Target: lasso peptide biosynthesis PqqD family chaperone, from Paenibacillaceae, possibly one domain of it: MSHSLEFPNRLFTQADGNLVSDMNGEKVMLSIQSGKYYNLGEIGGRIWELIASPLSVGQITDILVNEYEVDPAECSQEVERFIQALSKEQLVRSMDALPE
Starting binder, a nanobody numbered sequentially from its first residue: QVQLVESGGGLVQAGGSLRLSCAASGSLFMFASVGWYRQAPGKQRELVAVIIGRRRIKYADSVEGRSTISSDNAKNTVYLQLSSLKPEDTAVYYCNAVRPGFSDDDEPEDYWGQGTQVTVSS

Predicted complex (target, then binder):
């Protein structure tokens, strides 16, 4: 049996209290609480749509690789960077999946 | 540090075609707008074509119908196909990539290549 103690995949989903608008094919977000604007771009905007339901970085990556035909390792790195930026600004909620 | 490397420039006769390439390290292009600008001697740098995000394309009026911008996402490379070239298209062509700042507190990341010369003879 391989190592069964791997950390469960963390899931991310949208936090409440944000307004999102499409501007020329890219998304811009306003946090109502802070009054800050965020530029999600086209692909960041797609990530935001996907996490309307809780998803892990790996799940988001798999979808984007298929949709954009990009290198999976580079895509995973950029998805993680983007999710971390959202998390720093408290724009996402996170939860751990239960271990098997 | 990210670098943009242009290639494919050169001397071509009027009416000819060239394909310019811009390659980048890493996955810069996934979250960036990538495009081509040109600067003729004594003139200001001007937009030629840009891919915004990965799907939205915009062309300058001066090259509309004579240029095609495209990408190979797996290779982090953006191409500019120029056709029906005119002497007025003679310029240094620059690749540019811009990743917008995430929040109000962030600066955009703005990268330029060194340029590739396109010379169109009559």
């Amino acid at each position: 049996m391989s190592h069964s103690l791997e950390f469960p995949n963390r899931l991310f989903t949208q936090a409440d209290g944000n307004l999102v608008s499409d501007m020329n094919g890219e998304k811009v977000m306003l946090s109502i609480q802070s009054g800050k604007y965020y530029n999600l771009g086209e692909i960041g905007g797609r990530i935001w749509e996907l996490i309307a339901s809780p998803l892990s970085v790996g799940q988001i990556t798999d979808i984007l690789v298929n949709e954009y035909e990009v290198d999976p390792a580079e895509c995973s790195q950029e998805v993680e960077r983007f999710i971390q930026a959202l998390s720093k600004e408290q724009l996402v909620r996170s939860m751990d999946a239960l271990p098997e | 540090q990210v670098q943009l490397v242009e290639s494919g420039g050169g001397l071509v006769q009027a009416g000819g075609s060239l394909r310019l390439s811009c390659a980048a390290s890493g996955s810069l292009f996934m979250f960036a707008s990538v495009g081509w600008y040109r600067q003729a001697p004594g003139k200001q740098r001007e937009l030629v074509a840009v891919i915004i995000g990965r799907r939205r394309i915009k062309y300058a009026d001066s090259v509309e119908g004579r240029s095609t911008i495209s990408s190979d996402n797996a290779k982090n490379t953006v191409y500019l196909q120029l056709s029906s070239l005119k002497p007025e298209d003679t310029a240094v062509y620059y690749c540019n990539a811009v990743r917008p700042g995430f929040s109000d507190d962030d600066e955009p990341e703005d990268y330029w290549g060194q340029g590739t010369q396109v010379t169109v003879s009559s």
All structures and all effects on binding described here come from computer prediction, and none has been measured in a laboratory.

Q: The starting design is the first best design so far. Its E109, in CDR3, forms a salt bridge with the target's R81. What does the edit E109->L do?

A: It comes out behind in the prediction, so E109 stays. L109 has no lasting contact with the target, and the salt bridge is gone. The binder's P100, G101 and S103 gain contacts with the target's L40, N39 and Y37, but R54, R55 and N73 lose some with E42 and Y68. A likely reason is that leucine cannot replace the charge that pairs with R81.

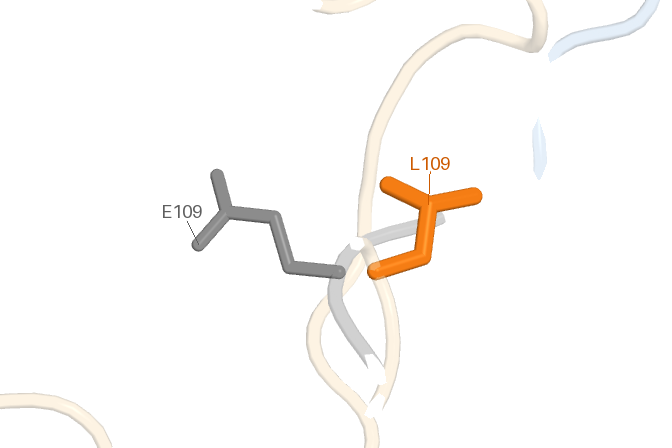
The edit E109->L, with the old side chain in gray and the new one in orange; no target residue (blue) is close enough to be drawn. Dashes in these pictures mark polar contacts in a single prediction; the text counts only contacts that most of the models share.

Q: R99, also in CDR3, forms a salt bridge with the target's E78 and packs against R81, despite the like charge there. What happens with R99->Q?

A: This edit is predicted to destabilize the complex by a wide margin, and R99 is kept. The model no longer places the binder with confidence, so the contacts of Q99 cannot be read. Glutamine is polar but uncharged, and losing the positive charge facing E78 may be what costs so much.

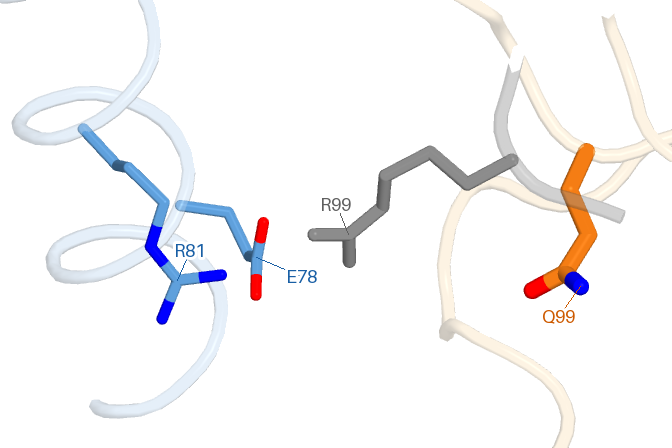
The edit R99->Q, shown with the target's E78 and R81.

Q: S27, in CDR1, packs against the target's E74 and hydrogen-bonds to E78. What if it becomes isoleucine, S27->I?

A: The variant comes out ahead in the prediction and becomes the best design so far. I27 gives up the hydrogen bond and only grazes E74 and E78. Its surroundings change more: the backbone of G26 now hydrogen-bonds to E74, and L28 packs on V70 and E74. In exchange, F31 loses F82, and R55 loses its backbone hydrogen bond to E42 and its packing on Y68. The gains beside position 27 may outweigh these losses, though the contacts do not prove it.

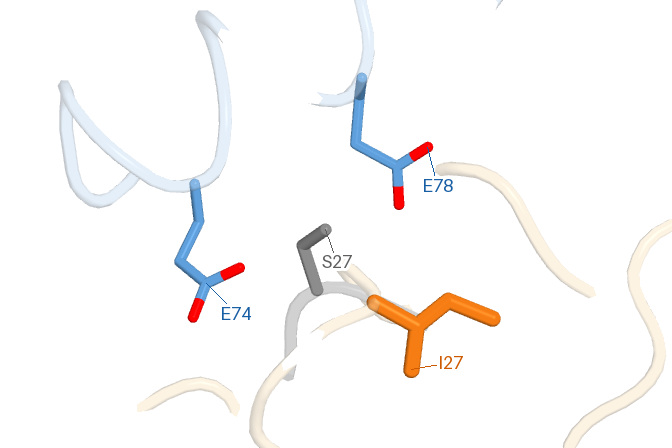
The edit S27->I, shown with the target's E74 and E78.

Q: With I27 in place, attention moves to D104 in CDR3. Its backbone pairs with that of the target's Y37, and it packs on the same residue. What does the longer acid do in D104->E?

A: It is computed to be neutral, so D104 remains. E104 keeps the backbone pairing, and its side chain hydrogen-bonds to the backbone of Y37 in place of the packing. The negative charge is the same in both, which fits the small effect.

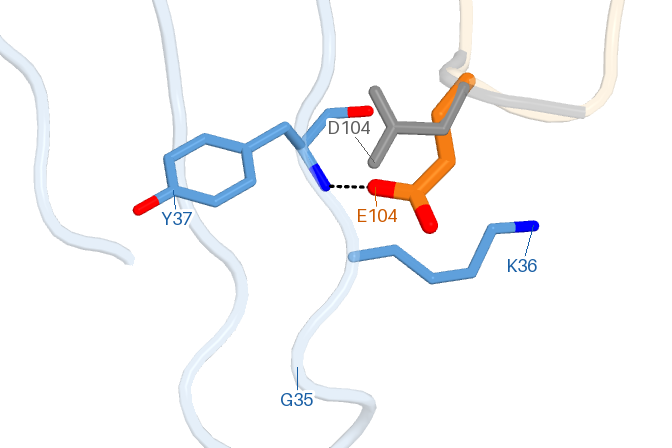
The edit D104->E, shown with the target's G35, K36 and Y37.

Q: F31, in CDR1, packs on the target's I43, I47 and E78. How does the polar edit F31->N fare?

A: It comes out level in the prediction and is not carried forward. N31 keeps I43, loses I47 and hydrogen-bonds to E78. Elsewhere, L28 loses its backbone hydrogen bond to E78, and N73 loses its side-chain bond to the backbone of Y68. The new polar contact may roughly pay for the lost ones.

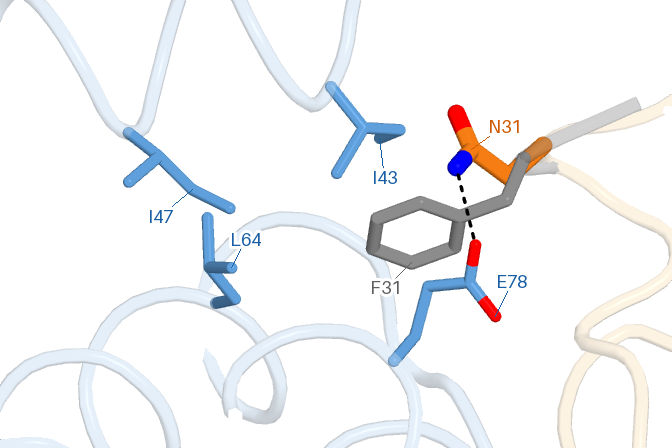
The edit F31->N, shown with the target's I43, I47, L64 and E78.

Q: Back at R99, still bridged to the target's E78, what does a small greasy side chain do in R99->V?

A: The edit is computed to be unfavorable, and the arginine stays. V99 makes no lasting contact with the target, and the salt bridge between the binder's E109 and the target's R81 disappears too. Valine, like glutamine, lacks the positive charge that can answer E78, a plausible common cause.

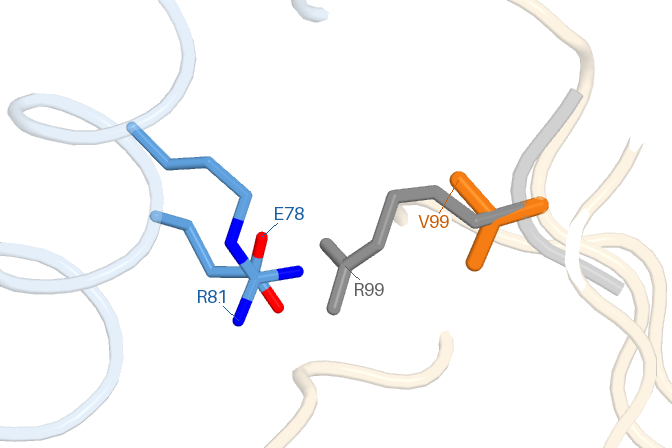
The edit R99->V, shown with the target's E78 and R81.

Q: F102, in CDR3, packs on the target's Y38, F82, A85, L86, E89 and L91, while its backbone pairs with that of N39. What if it turns acidic, F102->E?

A: This variant falls far behind in the prediction, and F102 is retained. E102 keeps the backbone pairing and the contact with F82, and gains a salt bridge with R81, but the rest of the packing is lost. The binder's E109 also loses its own bridge to R81. A charged side chain probably suits this largely apolar surface poorly, even with an arginine in reach.

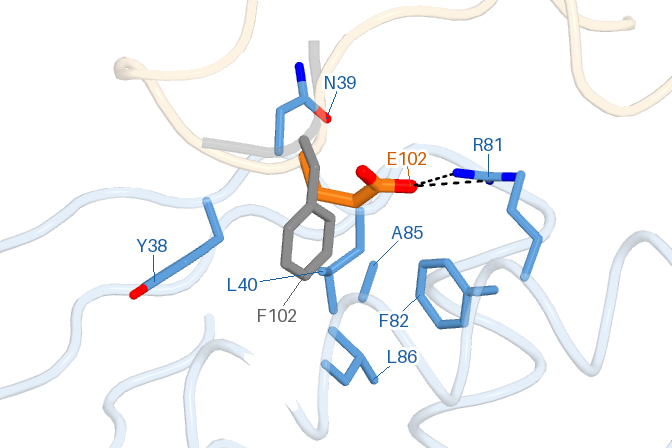
The edit F102->E, shown with the target's Y38, N39, L40, R81, F82, A85 and L86.

Q: L28, in CDR1, packs on the target's V70, E74, C75 and E78, with a backbone hydrogen bond to E78. Does a larger apolar side chain serve in L28->F?

A: It is predicted to destabilize the complex, so L28 stays. F28 still touches V70, C75 and E78 but loses E74 and the backbone bond, and N73 lets go of Y68 and V70. The bulkier ring may fit less well here.

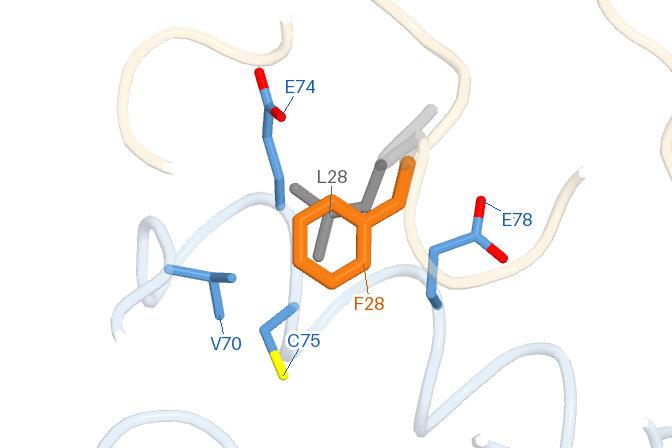
The edit L28->F, shown with the target's V70, E74, C75 and E78.

Q: D104 sits by the target's Y37. What does an aromatic side chain bring in D104->Y?

A: No real change: the edit is computed to be neutral, and the aspartate stays. Y104 keeps the backbone pairing and spreads its packing over Y37, Y38 and N39, while the neighboring D105 loses its salt bridge with K36. The added packing and the lost bridge may cancel.

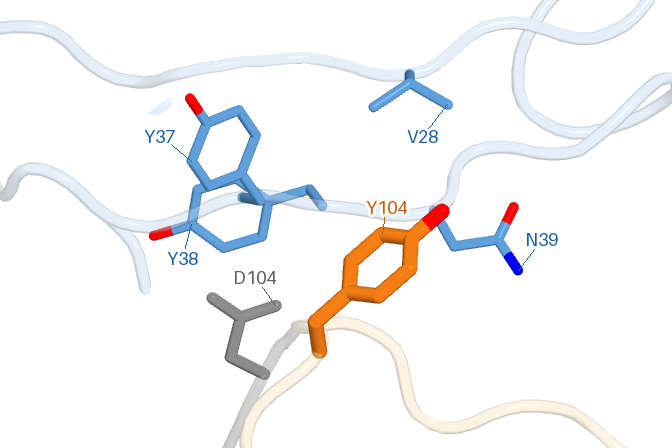
The edit D104->Y, shown with the target's V28, Y37, Y38 and N39.

Q: R54, in CDR2, forms a salt bridge and a backbone hydrogen bond with the target's E42, and packs on E42 and Y68. What follows from R54->Y?

A: The prediction puts this variant level with the best design so far, which keeps R54. Y54 gives up its contacts with E42, holds on to Y68 and adds I43. Apolar contact by the aromatic ring may make up for the lost charge pairing.

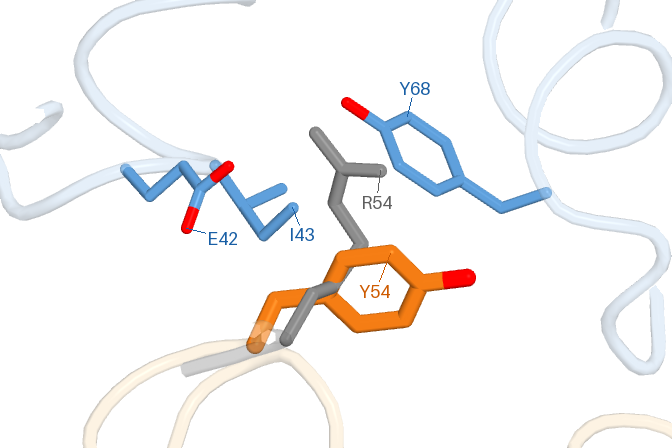
The edit R54->Y, shown with the target's E42, I43 and Y68.

Q: What if the side chain at position 104 is cut down to a small, uncharged one, D104->S?

A: Once more the result is computed to be neutral, and D104 remains. S104 loses the packing on the target's Y37 but keeps the backbone pairing. That pairing also survives with glutamate and tyrosine, so the backbone may matter more here than the side chain.

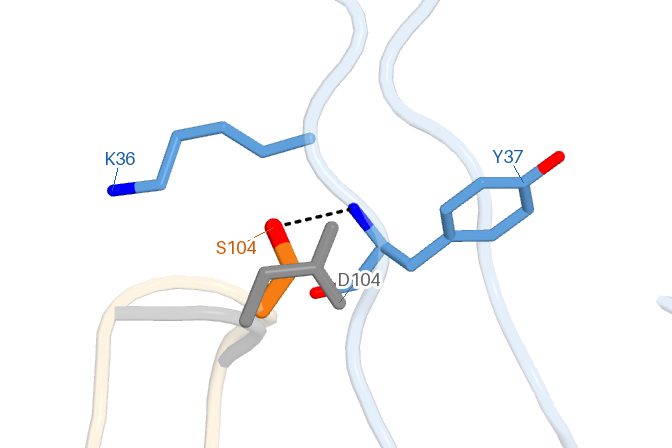
The edit D104->S, shown with the target's K36 and Y37.

Q: F102 still lies against the target's Y38, F82, A85, L86, E89 and L91. What does a smaller apolar side chain do in F102->L?

A: The edit is computed to be favorable and is carried forward, so the best design so far now has I27 and L102. L102 keeps Y38, F82, A85, L86 and the backbone pairing with N39, but loses E89 and L91. D104 also loses its backbone pairing with Y37, and D106 comes near the like-charged E89. On paper these are mostly losses, so the contacts do not explain the gain; leucine may simply fit the site better.

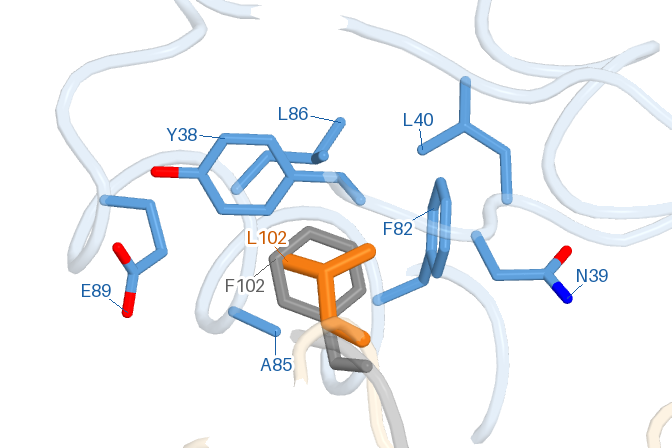
The edit F102->L, shown with the target's Y38, N39, L40, F82, A85, L86 and E89.

Q: M30, in CDR1, packs on the target's I43, Y68 and V70. What does M30->L change?

A: It is predicted to stabilize the complex, and L30 joins I27 and L102 in the best design so far. L30 touches the same three residues, so the contact list does not account for the gain. All that is clear is that another apolar side chain of similar size is accepted here.

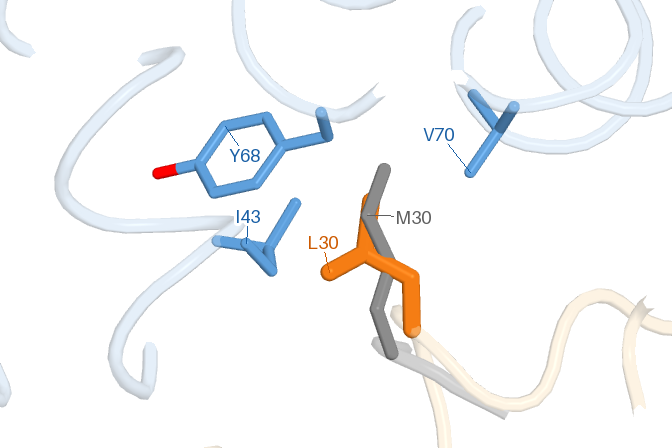
The edit M30->L, shown with the target's I43, Y68 and V70.

Q: L102 now rests on the target's Y38, F82, A85 and L86. What does a short acid do there, L102->D?

A: It comes out far behind in the prediction, and L102 is kept. D102 forms a salt bridge with R81 but packs only on A85, and the backbone pairing with N39 is gone. As with glutamate at this position, the bridge to R81 does not seem to repay the lost apolar contact.

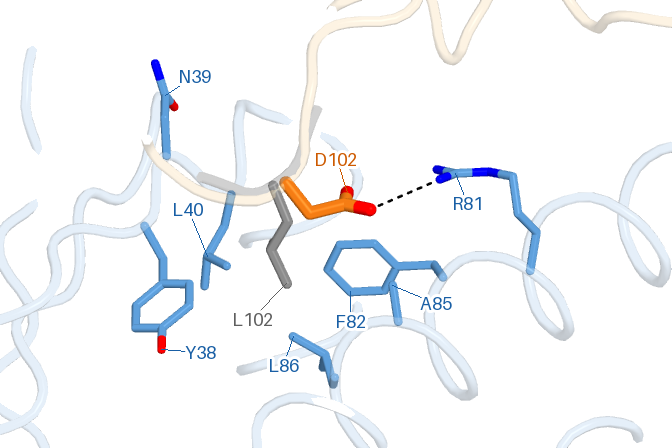
The edit L102->D, shown with the target's Y38, N39, L40, R81, F82, A85 and L86.

Q: I27 only grazes the target's E74 and E78. Does the shape of its side chain matter, as tested by I27->L?

A: Hardly, it seems: the variant comes out level in the prediction, and I27 stays. L27 grazes the same two residues. The two side chains are alike in size and greasiness, which fits the result.

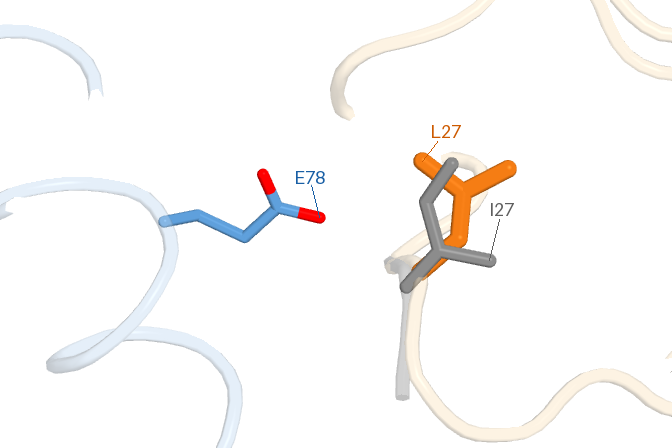
The edit I27->L, shown with the target's E78.

Q: Position 102 has met negative charge. What about a long, positively charged side chain, L102->R?

A: The edit is computed to be unfavorable, so L102 remains. R102 keeps the backbone pairing with the target's N39 and the packing on F82, but loses Y38, A85 and L86. The binder's R55 also loses its salt bridge with E42. Charge of either sign appears to suit this apolar patch badly.

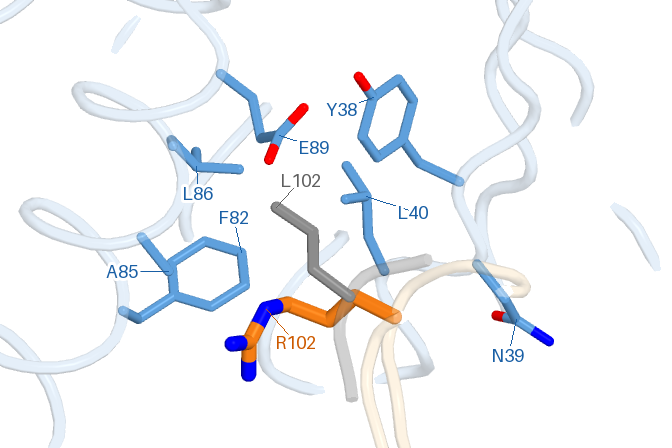
The edit L102->R, shown with the target's Y38, N39, L40, F82, A85, L86 and E89.

Q: G101, next door in CDR3, only grazes the target's N39. What if it gains a large aromatic side chain, G101->F?

A: This variant comes out behind in the prediction, and the glycine stays. F101 still does no more than graze N39, while L102 loses its packing on F82. The added bulk may disturb its neighbor without finding a partner of its own.

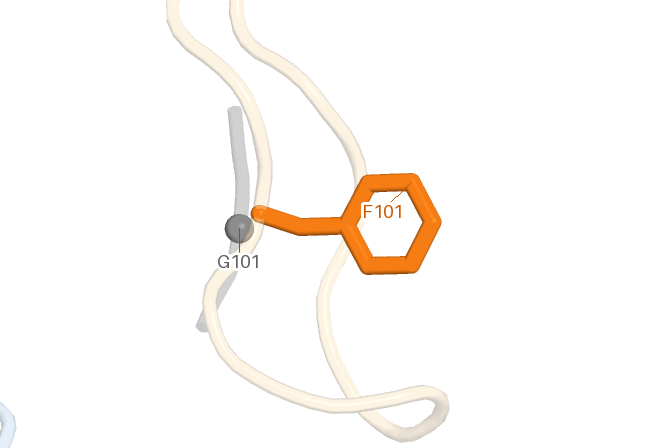
The edit G101->F; no target residue is close enough to be drawn.

Q: L30 packs on the target's I43, Y68 and V70. Does an aromatic ring do the same job in L30->F?

A: It is predicted to destabilize the complex strongly, and L30 is kept. F30 is modelled against the same three residues, so the contacts do not show why. The ring's size or stiffness may be at fault.

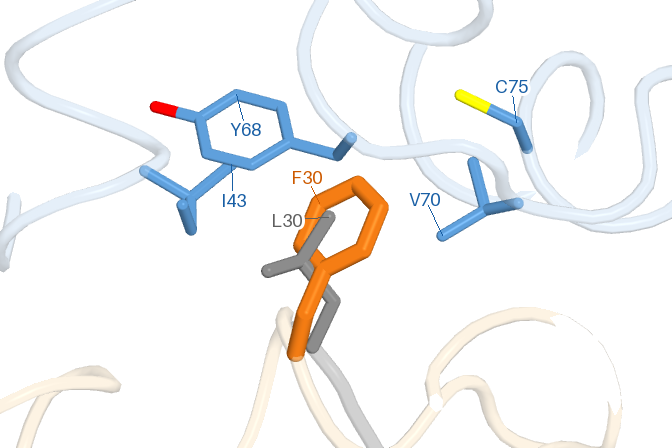
The edit L30->F, shown with the target's I43, Y68, V70 and C75.

Q: Which design is the overall best, and how does it compare with the start?

A: It is the variant carrying S27->I, F102->L and M30->L, and it comes out far ahead of the starting design in the prediction.
Final design: QVQLVESGGGLVQAGGSLRLSCAASGILFLFASVGWYRQAPGKQRELVAVIIGRRRIKYADSVEGRSTISSDNAKNTVYLQLSSLKPEDTAVYYCNAVRPGLSDDDEPEDYWGQGTQVTVSS

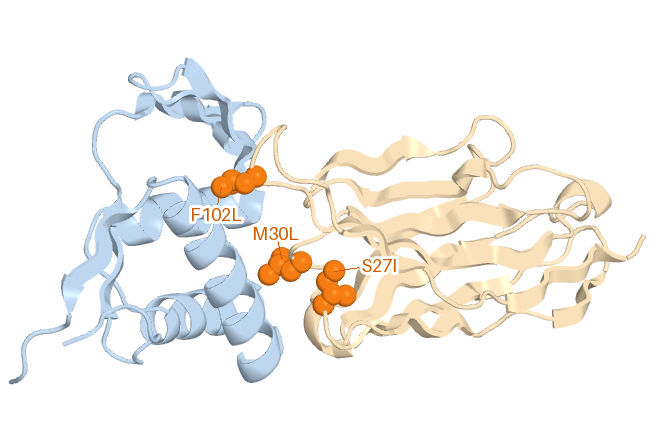
The whole final complex, with the target in pale blue, the binder in pale orange and the side chains that differ from the start as orange spheres.

Q: What, then, does this target want from a binder?

A: The predictions favor an apolar side chain at position 102, set against the target's Y38, F82, A85 and L86. Leucine does better than phenylalanine, while aspartate, glutamate and arginine all fare worse. They favor arginine at 99, facing E78, since neither valine nor glutamine replaces it. At 30, against I43, Y68 and V70, leucine is preferred to methionine, and phenylalanine is best avoided.

Around E74 and E78, leucine at 28 is favored over phenylalanine, and isoleucine or leucine suits 27, although the reason there is uncertain. E109 is better kept than swapped for leucine, and G101 better left without a bulky side chain. Some positions are forgiving: 104 accepts aspartate, glutamate, tyrosine or serine, 31 accepts phenylalanine or asparagine, and 54 accepts arginine or tyrosine.

The final model also pairs R55 with E42, R56 with E26 and D105 with K36. No edit tests those three positions, so keeping their charges is a sensible default rather than a lesson. Overall, the predictions favor apolar side chains of modest size on the greasy patches and positive charge facing the target's acidic residues, and they warn against placing charge at 102 or aromatic bulk at 28, 30 or 101.